User: How does this starting nanobody sit on its target, a Streptomyces acyl carrier protein?

Target: MNQLTYTDLKALILACRSDLEELFESGDLSDTTFDEIDFDSLSRTELAEKINDSSGKEIPDDIVFEAATPRVLLEKVNAYLTGT

Starting design: EVQLAESGGGLVEPGGSLRLSCAASGRTSGILRMGWGRQAPGKQRELVATIIGRSNINYVDSVKGRFTISRDNAKNTVYLQMNSLKPEDTAVYYCNALSRVGRGVVEDSWGQGTQVTVSS

Computed backbone of the complex, before any changes:
């Protein structure tokens, strides 16, 4: 069972959208919505695949597509990974 | 392509206040971050305040507590309220926008600048 850290999630997000590197350098994006950073459905799909690869589990797609912010996404993924 | 128009600069005594405005026009739907930079004589331009979305706001230490960035998203306008101004704040202030122009591609845009002079 692997839990993700925010650093892990940031790395996965940047693997999908390397153009966001400067935004992450500007500040903590944990509570910024994915819509505010133009994180489209293609990017969401790629992120879901990378989370599955990193964790070794099949995270329900609705967790990744419905989380509004990186903080909520991290929390929901880790809750799934720990069975809570 | 984003065009940025600044206003509100001027001459003010130490301890005074100014409010800068920046209107963005053109392809504004791709803007990810707006902000304010400044360039003092003989120095490099530096970002001093940024805003991402509605509330992700960051300042450099030298202006924290004195400057406030805010945004009117309905009009694509950002403001910089500058209080407790010091002579070292004297600079040309530039509006900045970081825009997504393609997948994996961002573009920095800067306005023409507005002079702020803080002098006793």
């Amino acid at each position: 069972m692997n839990q993700l850290t925010y650093t892990d999630l940031k790395a996965l997000i940047l693997a999908c959208r390397s153009d966001l590197e400067e935004l992450f350098e500007s500040g903590d994006l944990s509570d910024t919505t994915f819509d505010e950073i133009d994180f489209d459905s293609l990017s969401r799909t790629e992120l879901a695949e990378k989370i599955n690869d990193s964790s070794g589990k099949e995270i329900p797609d609705d967790i990744v597509f419905e989380a509004a912010t990186p903080r909520v996404l991290l929390e929901k993924v880790n809750a799934y990974l720990t069975g809570t | 392509e984003v065009q940025l128009a600044e206003s509100g600069g001027g001459l003010v005594e130490p301890g005074g206040s100014l409010r800068l405005s920046c209107a963005a026009s053109g392809r504004t739907s791709g803007i990810l971050r707006m902000g304010w930079g400044r360039q003092a004589p003989g120095k490099q331009r530096e970002l001093v305040a940024t805003i991402i979305g509605r509330s992700n706001i960051n300042y450099v230490d030298s202006v924290k507590g004195r400057f406030t960035i805010s945004r009117d998203n309905a009009k694509n306008t950002v403001y910089l309220q500058m209080n407790s101004l010091k002579p070292e704040d004297t600079a040309v202030y530039y509006c900045n926008a970081l825009s997504r122009v393609g997948r994996g591609v961002v573009e920095d845009s800067w306005g023409q600048g507005t002079q702020v002079t803080v002098s006793s």

Expert: All structures and binding changes here are computed, and none is confirmed by measurement. The nanobody covers an acidic stretch of helices and loops. Its Leu32 (CDR1), Ile52 (CDR2) and Leu98 (CDR3) gather around target Leu23, with Leu32 also reaching target Ile37 and Leu98 target Glu22.

Binder arginines form salt bridges: Arg33 to target Glu22, Arg100 to target Asp38 and Asp40, and Arg103 to target Glu46. In CDR2, Arg54, Asn56 and Asn58 supply hydrogen bonds. Like charges also meet, with binder Asp108 near target Glu22 and binder Arg100 near target Arg17.

User: How should the first step, binder swaps p.Leu98Asn and p.Arg103Ile, rank against the start?

Expert: Far below it in predicted binding. No reliable pose emerges, so the new contacts are unknown. Asparagine is probably a poor partner for target Leu23, and isoleucine cannot reproduce arginine's bonds to target Ser43 and Glu46. Either swap could be responsible.

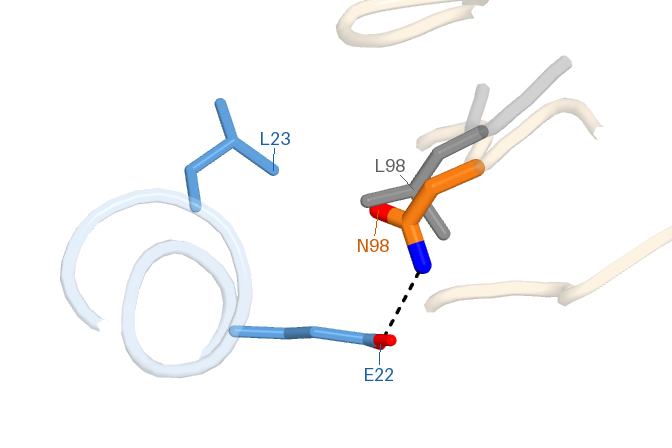
Binder p.Leu98Asn beside target Glu22 and Leu23, with the old side chain gray, the new one orange and target residues blue. In every panel, a dashed line is a polar contact in that particular model; only those that persist from model to model count as bonds in the text.

User: Do p.Arg33Asp and p.Arg103Trp tend to improve or spoil binding?

Expert: They are predicted to spoil it badly. The binder cannot be placed with confidence. Both swaps remove salt-bridging arginines, and aspartate would set a negative charge against target Glu22.

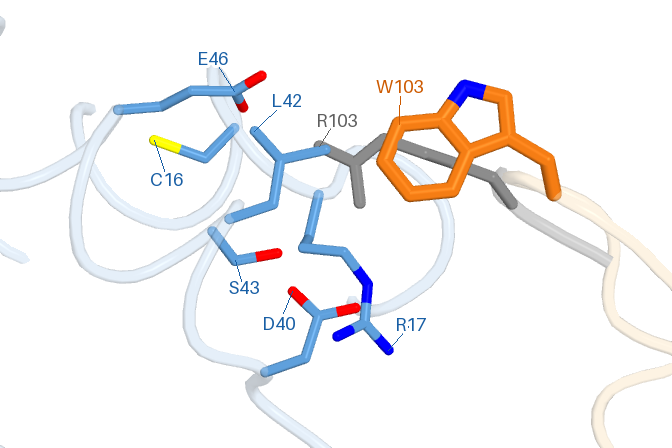
Binder p.Arg103Trp, overlaid on the earlier pose, near target Ser43 and Glu46.

User: Verdict on p.Asn58Leu with p.Arg103Lys?

Expert: Strongly detrimental in the prediction, with no dependable pose. Leucine's side chain cannot keep the hydrogen bond to target Ser26's backbone. Lysine stays positive, but may not span target Ser43 and Glu46 as arginine does.

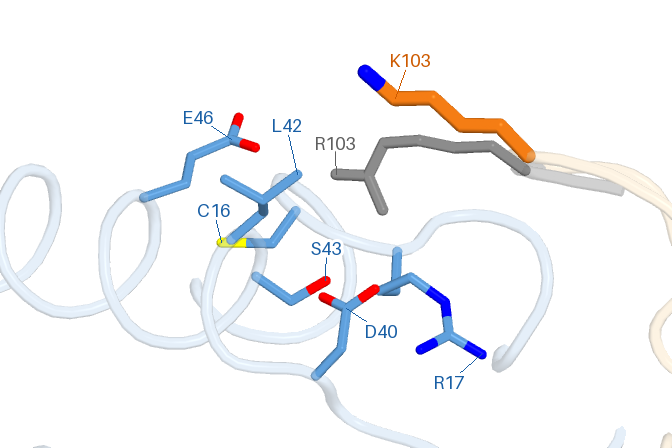
Binder p.Arg103Lys near target Asp40, Ser43 and Glu46.

User: Following p.Leu32Phe and p.Arg54Lys, how does the binder compare with the running best?

Expert: It is expected to bind far worse, and its placement is uncertain. Phenylalanine may be too bulky for leucine's spot against target Leu23 and Ile37. Binder position 54 bonds to target Glu36 through its own backbone, so lysine seems the less likely culprit.

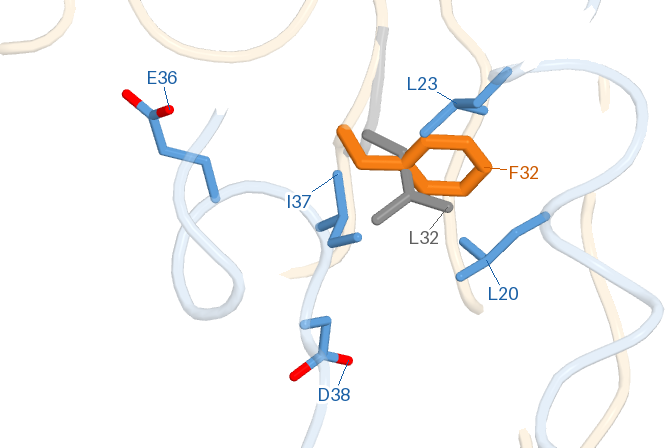
Binder p.Leu32Phe, overlaid on the earlier pose, near target Leu23 and Ile37.

User: Where should p.Arg100His with p.Asp108Gln rank?

Expert: Below the running best, still the start, in predicted binding. Histidine hydrogen-bonds to target Asp38 but gives up the salt bridges to Asp38 and Asp40. Glutamine removes the repulsion with target Glu22 while hardly contacting it, apparently too little compensation.

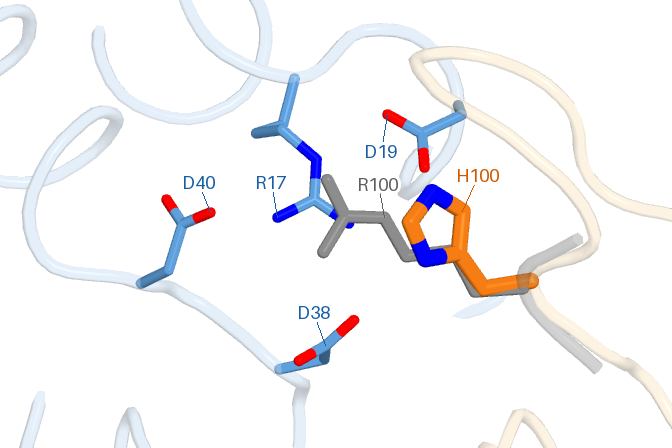
Binder p.Arg100His among target Arg17, Asp38 and Asp40.

User: Would p.Arg54Lys with p.Asp108Asn improve or spoil binding?

Expert: The pair is predicted to improve it, and becomes the running best. Binder Asn108 hydrogen-bonds to target Glu22, replacing a like-charge encounter, while binder Lys54 keeps the backbone bond to target Glu36. That suggests asparagine drives the gain, though this step does not isolate it. The gain comes despite binder Arg100 losing its bonds to target Asp40 and the Asp38 backbone.

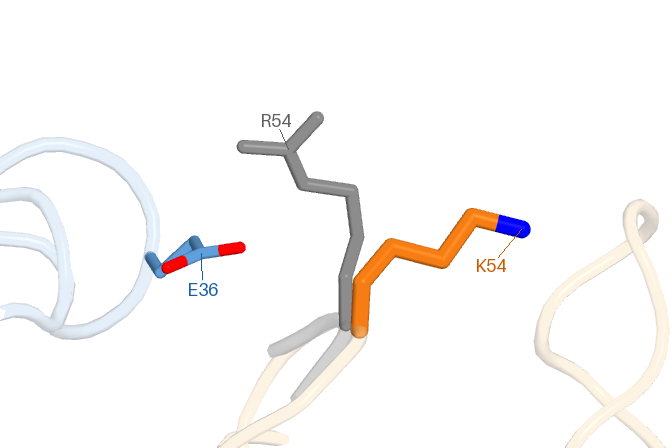
Binder p.Arg54Lys beside target Glu36.

User: Verdict on p.Ile52Pro with p.Asn108Glu?

Expert: Very detrimental, as computed. No trustworthy pose results. Proline may distort CDR2 and sacrifice isoleucine's contact with target Leu23, while glutamate would return negative charge beside target Glu22.

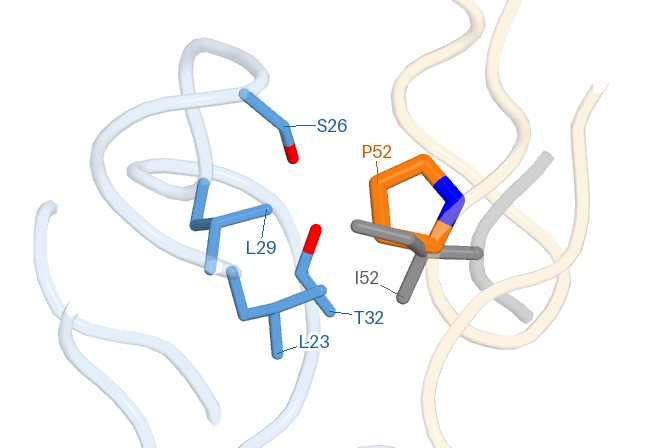
Binder p.Ile52Pro near target Leu23, Ser26, Leu29 and Thr32.

User: After p.Val106His and p.Asn108Val, how does binding compare?

Expert: It is predicted to be worse than the running best. Histidine still rests against target Asp19 and adds a hydrogen bond to target Asp38, but binder Val108 cannot keep the bond to target Glu22. Binder Leu98 also loses touch with that glutamate, and these losses may outweigh the gains.

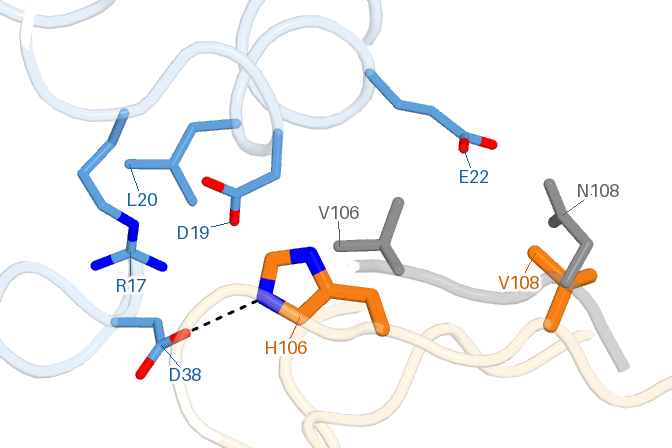
Binder p.Val106His and p.Asn108Val with target Asp19, Glu22 and Asp38.

User: How should p.Leu32Glu with p.Leu98Ala rank?

Expert: Far below the running best, by prediction, and without a settled pose. Glutamate would put charge against the hydrophobic target Leu23, and alanine is probably too short to lean on target Glu22 as leucine does.

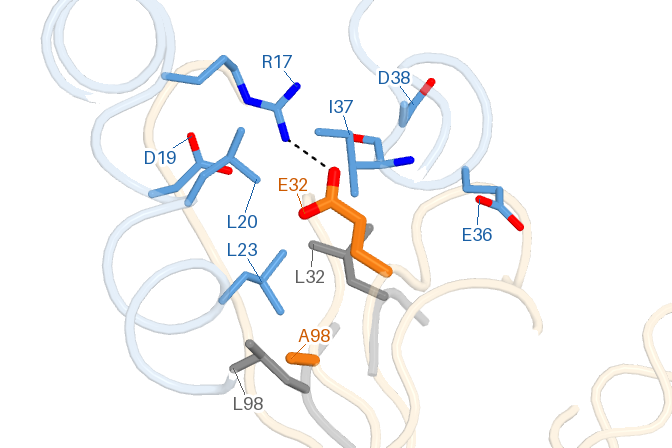
Binder p.Leu32Glu and p.Leu98Ala with target Leu20, Leu23 and Ile37.

User: Do p.Lys54Arg and p.Leu98Asn help or spoil binding?

Expert: They are expected to spoil it severely. Binder Arg54 keeps the backbone bond to target Glu36, and binder Asn98 trades packing against target Glu22 for a hydrogen bond. Since arginine merely restores the starting residue, the likelier cost is losing leucine's nonpolar bulk.

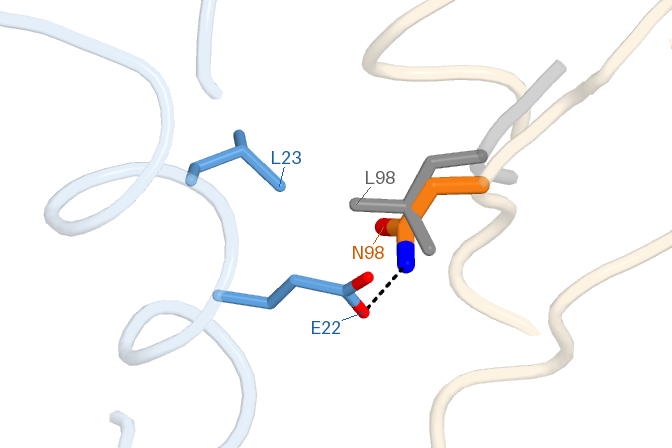
Binder p.Leu98Asn against target Glu22 and Leu23.

User: Verdict on p.Arg100Phe with p.Gly104Glu?

Expert: Detrimental, as modelled. Phenylalanine nestles against target Asp19, Leu20 and Leu23 but forfeits the salt bridge to target Asp38. Glutamate, like the glycine before it, only grazes target Asp19. Making the binder more negative probably suits this acidic surface poorly.

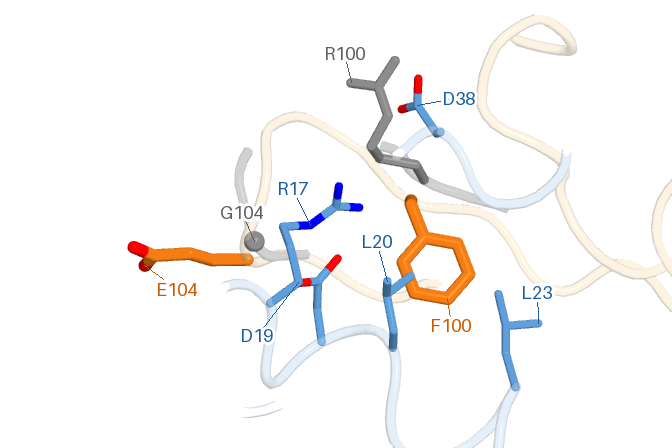
Binder p.Arg100Phe and p.Gly104Glu with target Asp19, Leu20, Leu23 and Asp38.

User: Following p.Thr50Arg and p.Lys54Pro, how does the binder compare?

Expert: Its predicted binding is far worse, with no clear placement. Threonine only skims target Ser26, and arginine may not fit there. Proline lacks a backbone amide hydrogen and restricts the loop, which could break the bond to target Glu36.

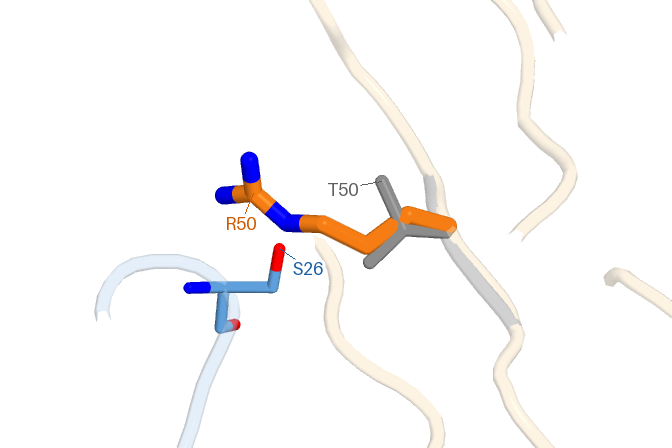
Binder p.Thr50Arg, overlaid on the earlier pose, beside target Ser26.

User: Where does the step with p.Leu32Val and p.Asn108Val rank?

Expert: Far below the running best in the prediction, which yields no reliable pose. Binder Val32 remains hydrophobic but may fall short of target Leu23, and binder Val108 has no side-chain group to hydrogen-bond with target Glu22.

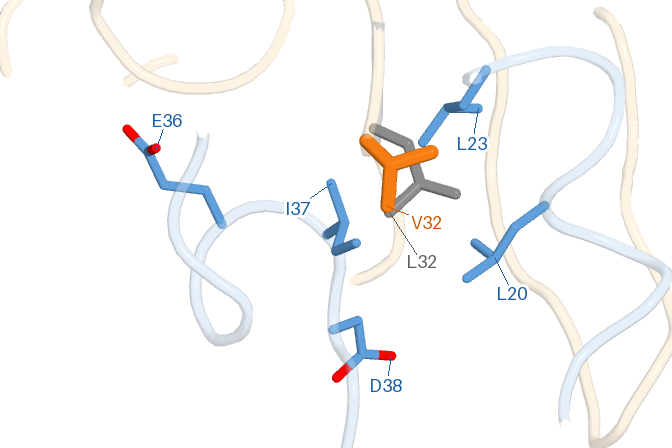
Binder p.Leu32Val near target Leu20, Leu23 and Ile37.

User: Would p.Arg33Gln with p.Asn58Tyr tend to improve or spoil binding?

Expert: They are predicted to spoil it greatly, leaving the pose unresolved. Arginine bridges to target Glu22 and hydrogen-bonds to target Ser26, and neutral glutamine cannot supply that bridge. Tyrosine may be too large to copy asparagine's bond to the Ser26 backbone.

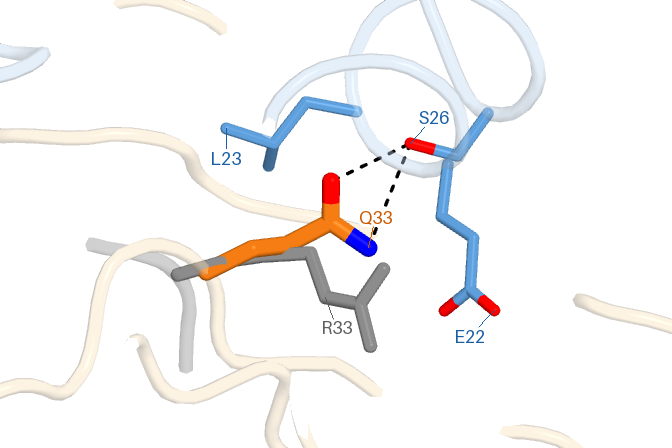
Binder p.Arg33Gln beside target Glu22, Leu23 and Ser26.

User: Verdict on p.Leu98Pro with p.Val105Asn?

Expert: Heavily detrimental, by prediction. No convincing complex emerges. Valine has only slight contact with target Asp19, so suspicion falls on proline, which removes the leucine lying against target Glu22 and may reshape CDR3.

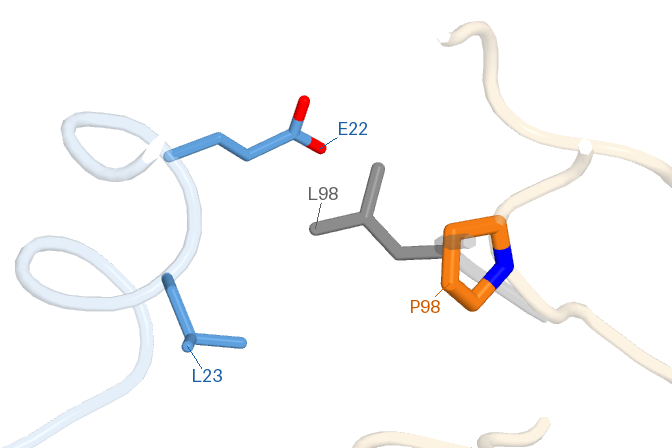
Binder p.Leu98Pro, overlaid on the earlier pose, near target Glu22 and Leu23.

User: After p.Arg103His and p.Gly104Asn, how does the binder compare?

Expert: It is predicted to bind better, and both swaps join the running best. Histidine gives up the salt bridge to target Glu46 and merely brushes the surface. Binder Asn104, however, lies against target Arg17 and hydrogen-bonds to target Ser18's backbone, where glycine offers almost nothing. Binder Arg100 also regains its bonds to target Asp40 and the Asp38 backbone. These gains plausibly outweigh the loss, though neither swap can take sole credit.

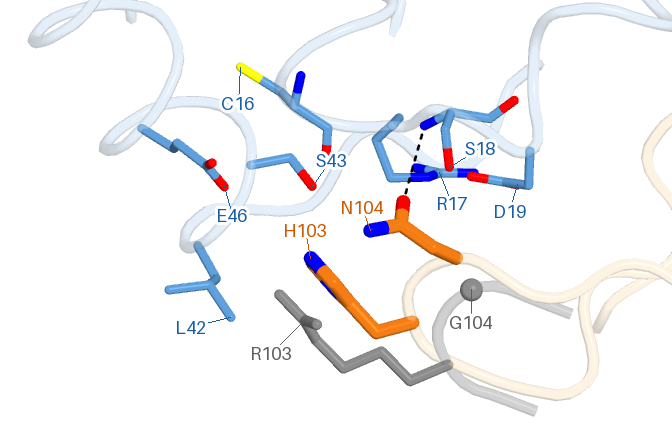
Binder p.Arg103His and p.Gly104Asn with target Arg17, Ser18 and Glu46.

User: How should p.Asn104Gly with p.Asn108Glu rank?

Expert: Far below the running best in computed binding. Glycine surrenders the contacts with target Arg17 and Ser18, while glutamate replaces the hydrogen bond to target Glu22 with a like charge. Both probably contribute.

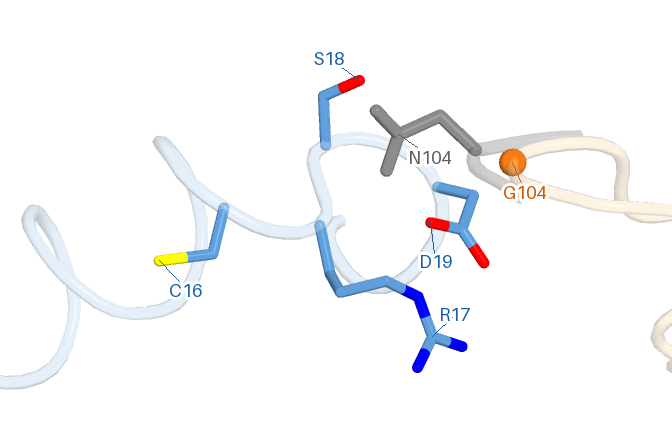
Binder p.Asn104Gly near target Arg17, Ser18 and Asp19.

User: Which design is best overall?

Expert: The one carrying p.Arg54Lys, p.Arg103His, p.Gly104Asn and p.Asp108Asn. It is predicted to bind far better than the start, with moderate confidence in its interface.

Final design: EVQLAESGGGLVEPGGSLRLSCAASGRTSGILRMGWGRQAPGKQRELVATIIGKSNINYVDSVKGRFTISRDNAKNTVYLQMNSLKPEDTAVYYCNALSRVGHNVVENSWGQGTQVTVSS

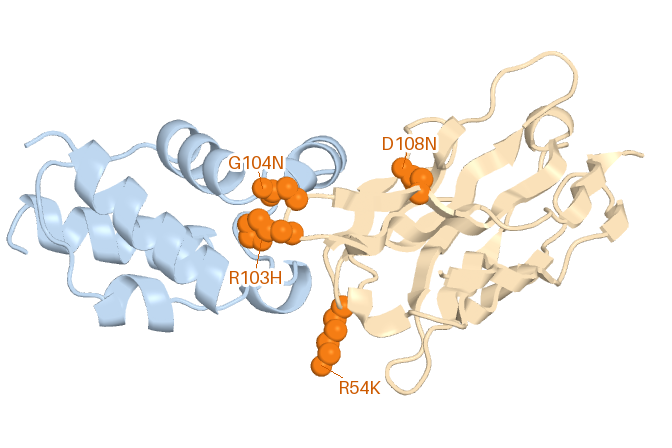
The whole final complex, with the target pale blue, the binder pale orange and side chains that differ from the start as orange spheres.

User: What does this target want from a binder?

Expert: The swaps come in pairs, so single-position lessons are inferences. The predictions favor medium-sized aliphatic side chains around target Leu23, namely binder Leu32, Ile52 and Leu98. They favor positive charge beside that patch, with binder Arg33 facing target Glu22 and binder Arg100 facing target Asp38 and Asp40. Small neutral amides suit the surrounding polar sites: binder Asn108 for target Glu22, Asn104 for target Arg17 and Ser18, and Asn58 for target Ser26.

Binder position 54 makes its backbone bond with either lysine or arginine, and the salt bridge from position 103 appears dispensable, at least with histidine there and asparagine next door. The predictions disfavor acids facing target Glu22, prolines in the contacting loops, and resizing the interface leucines or making them polar.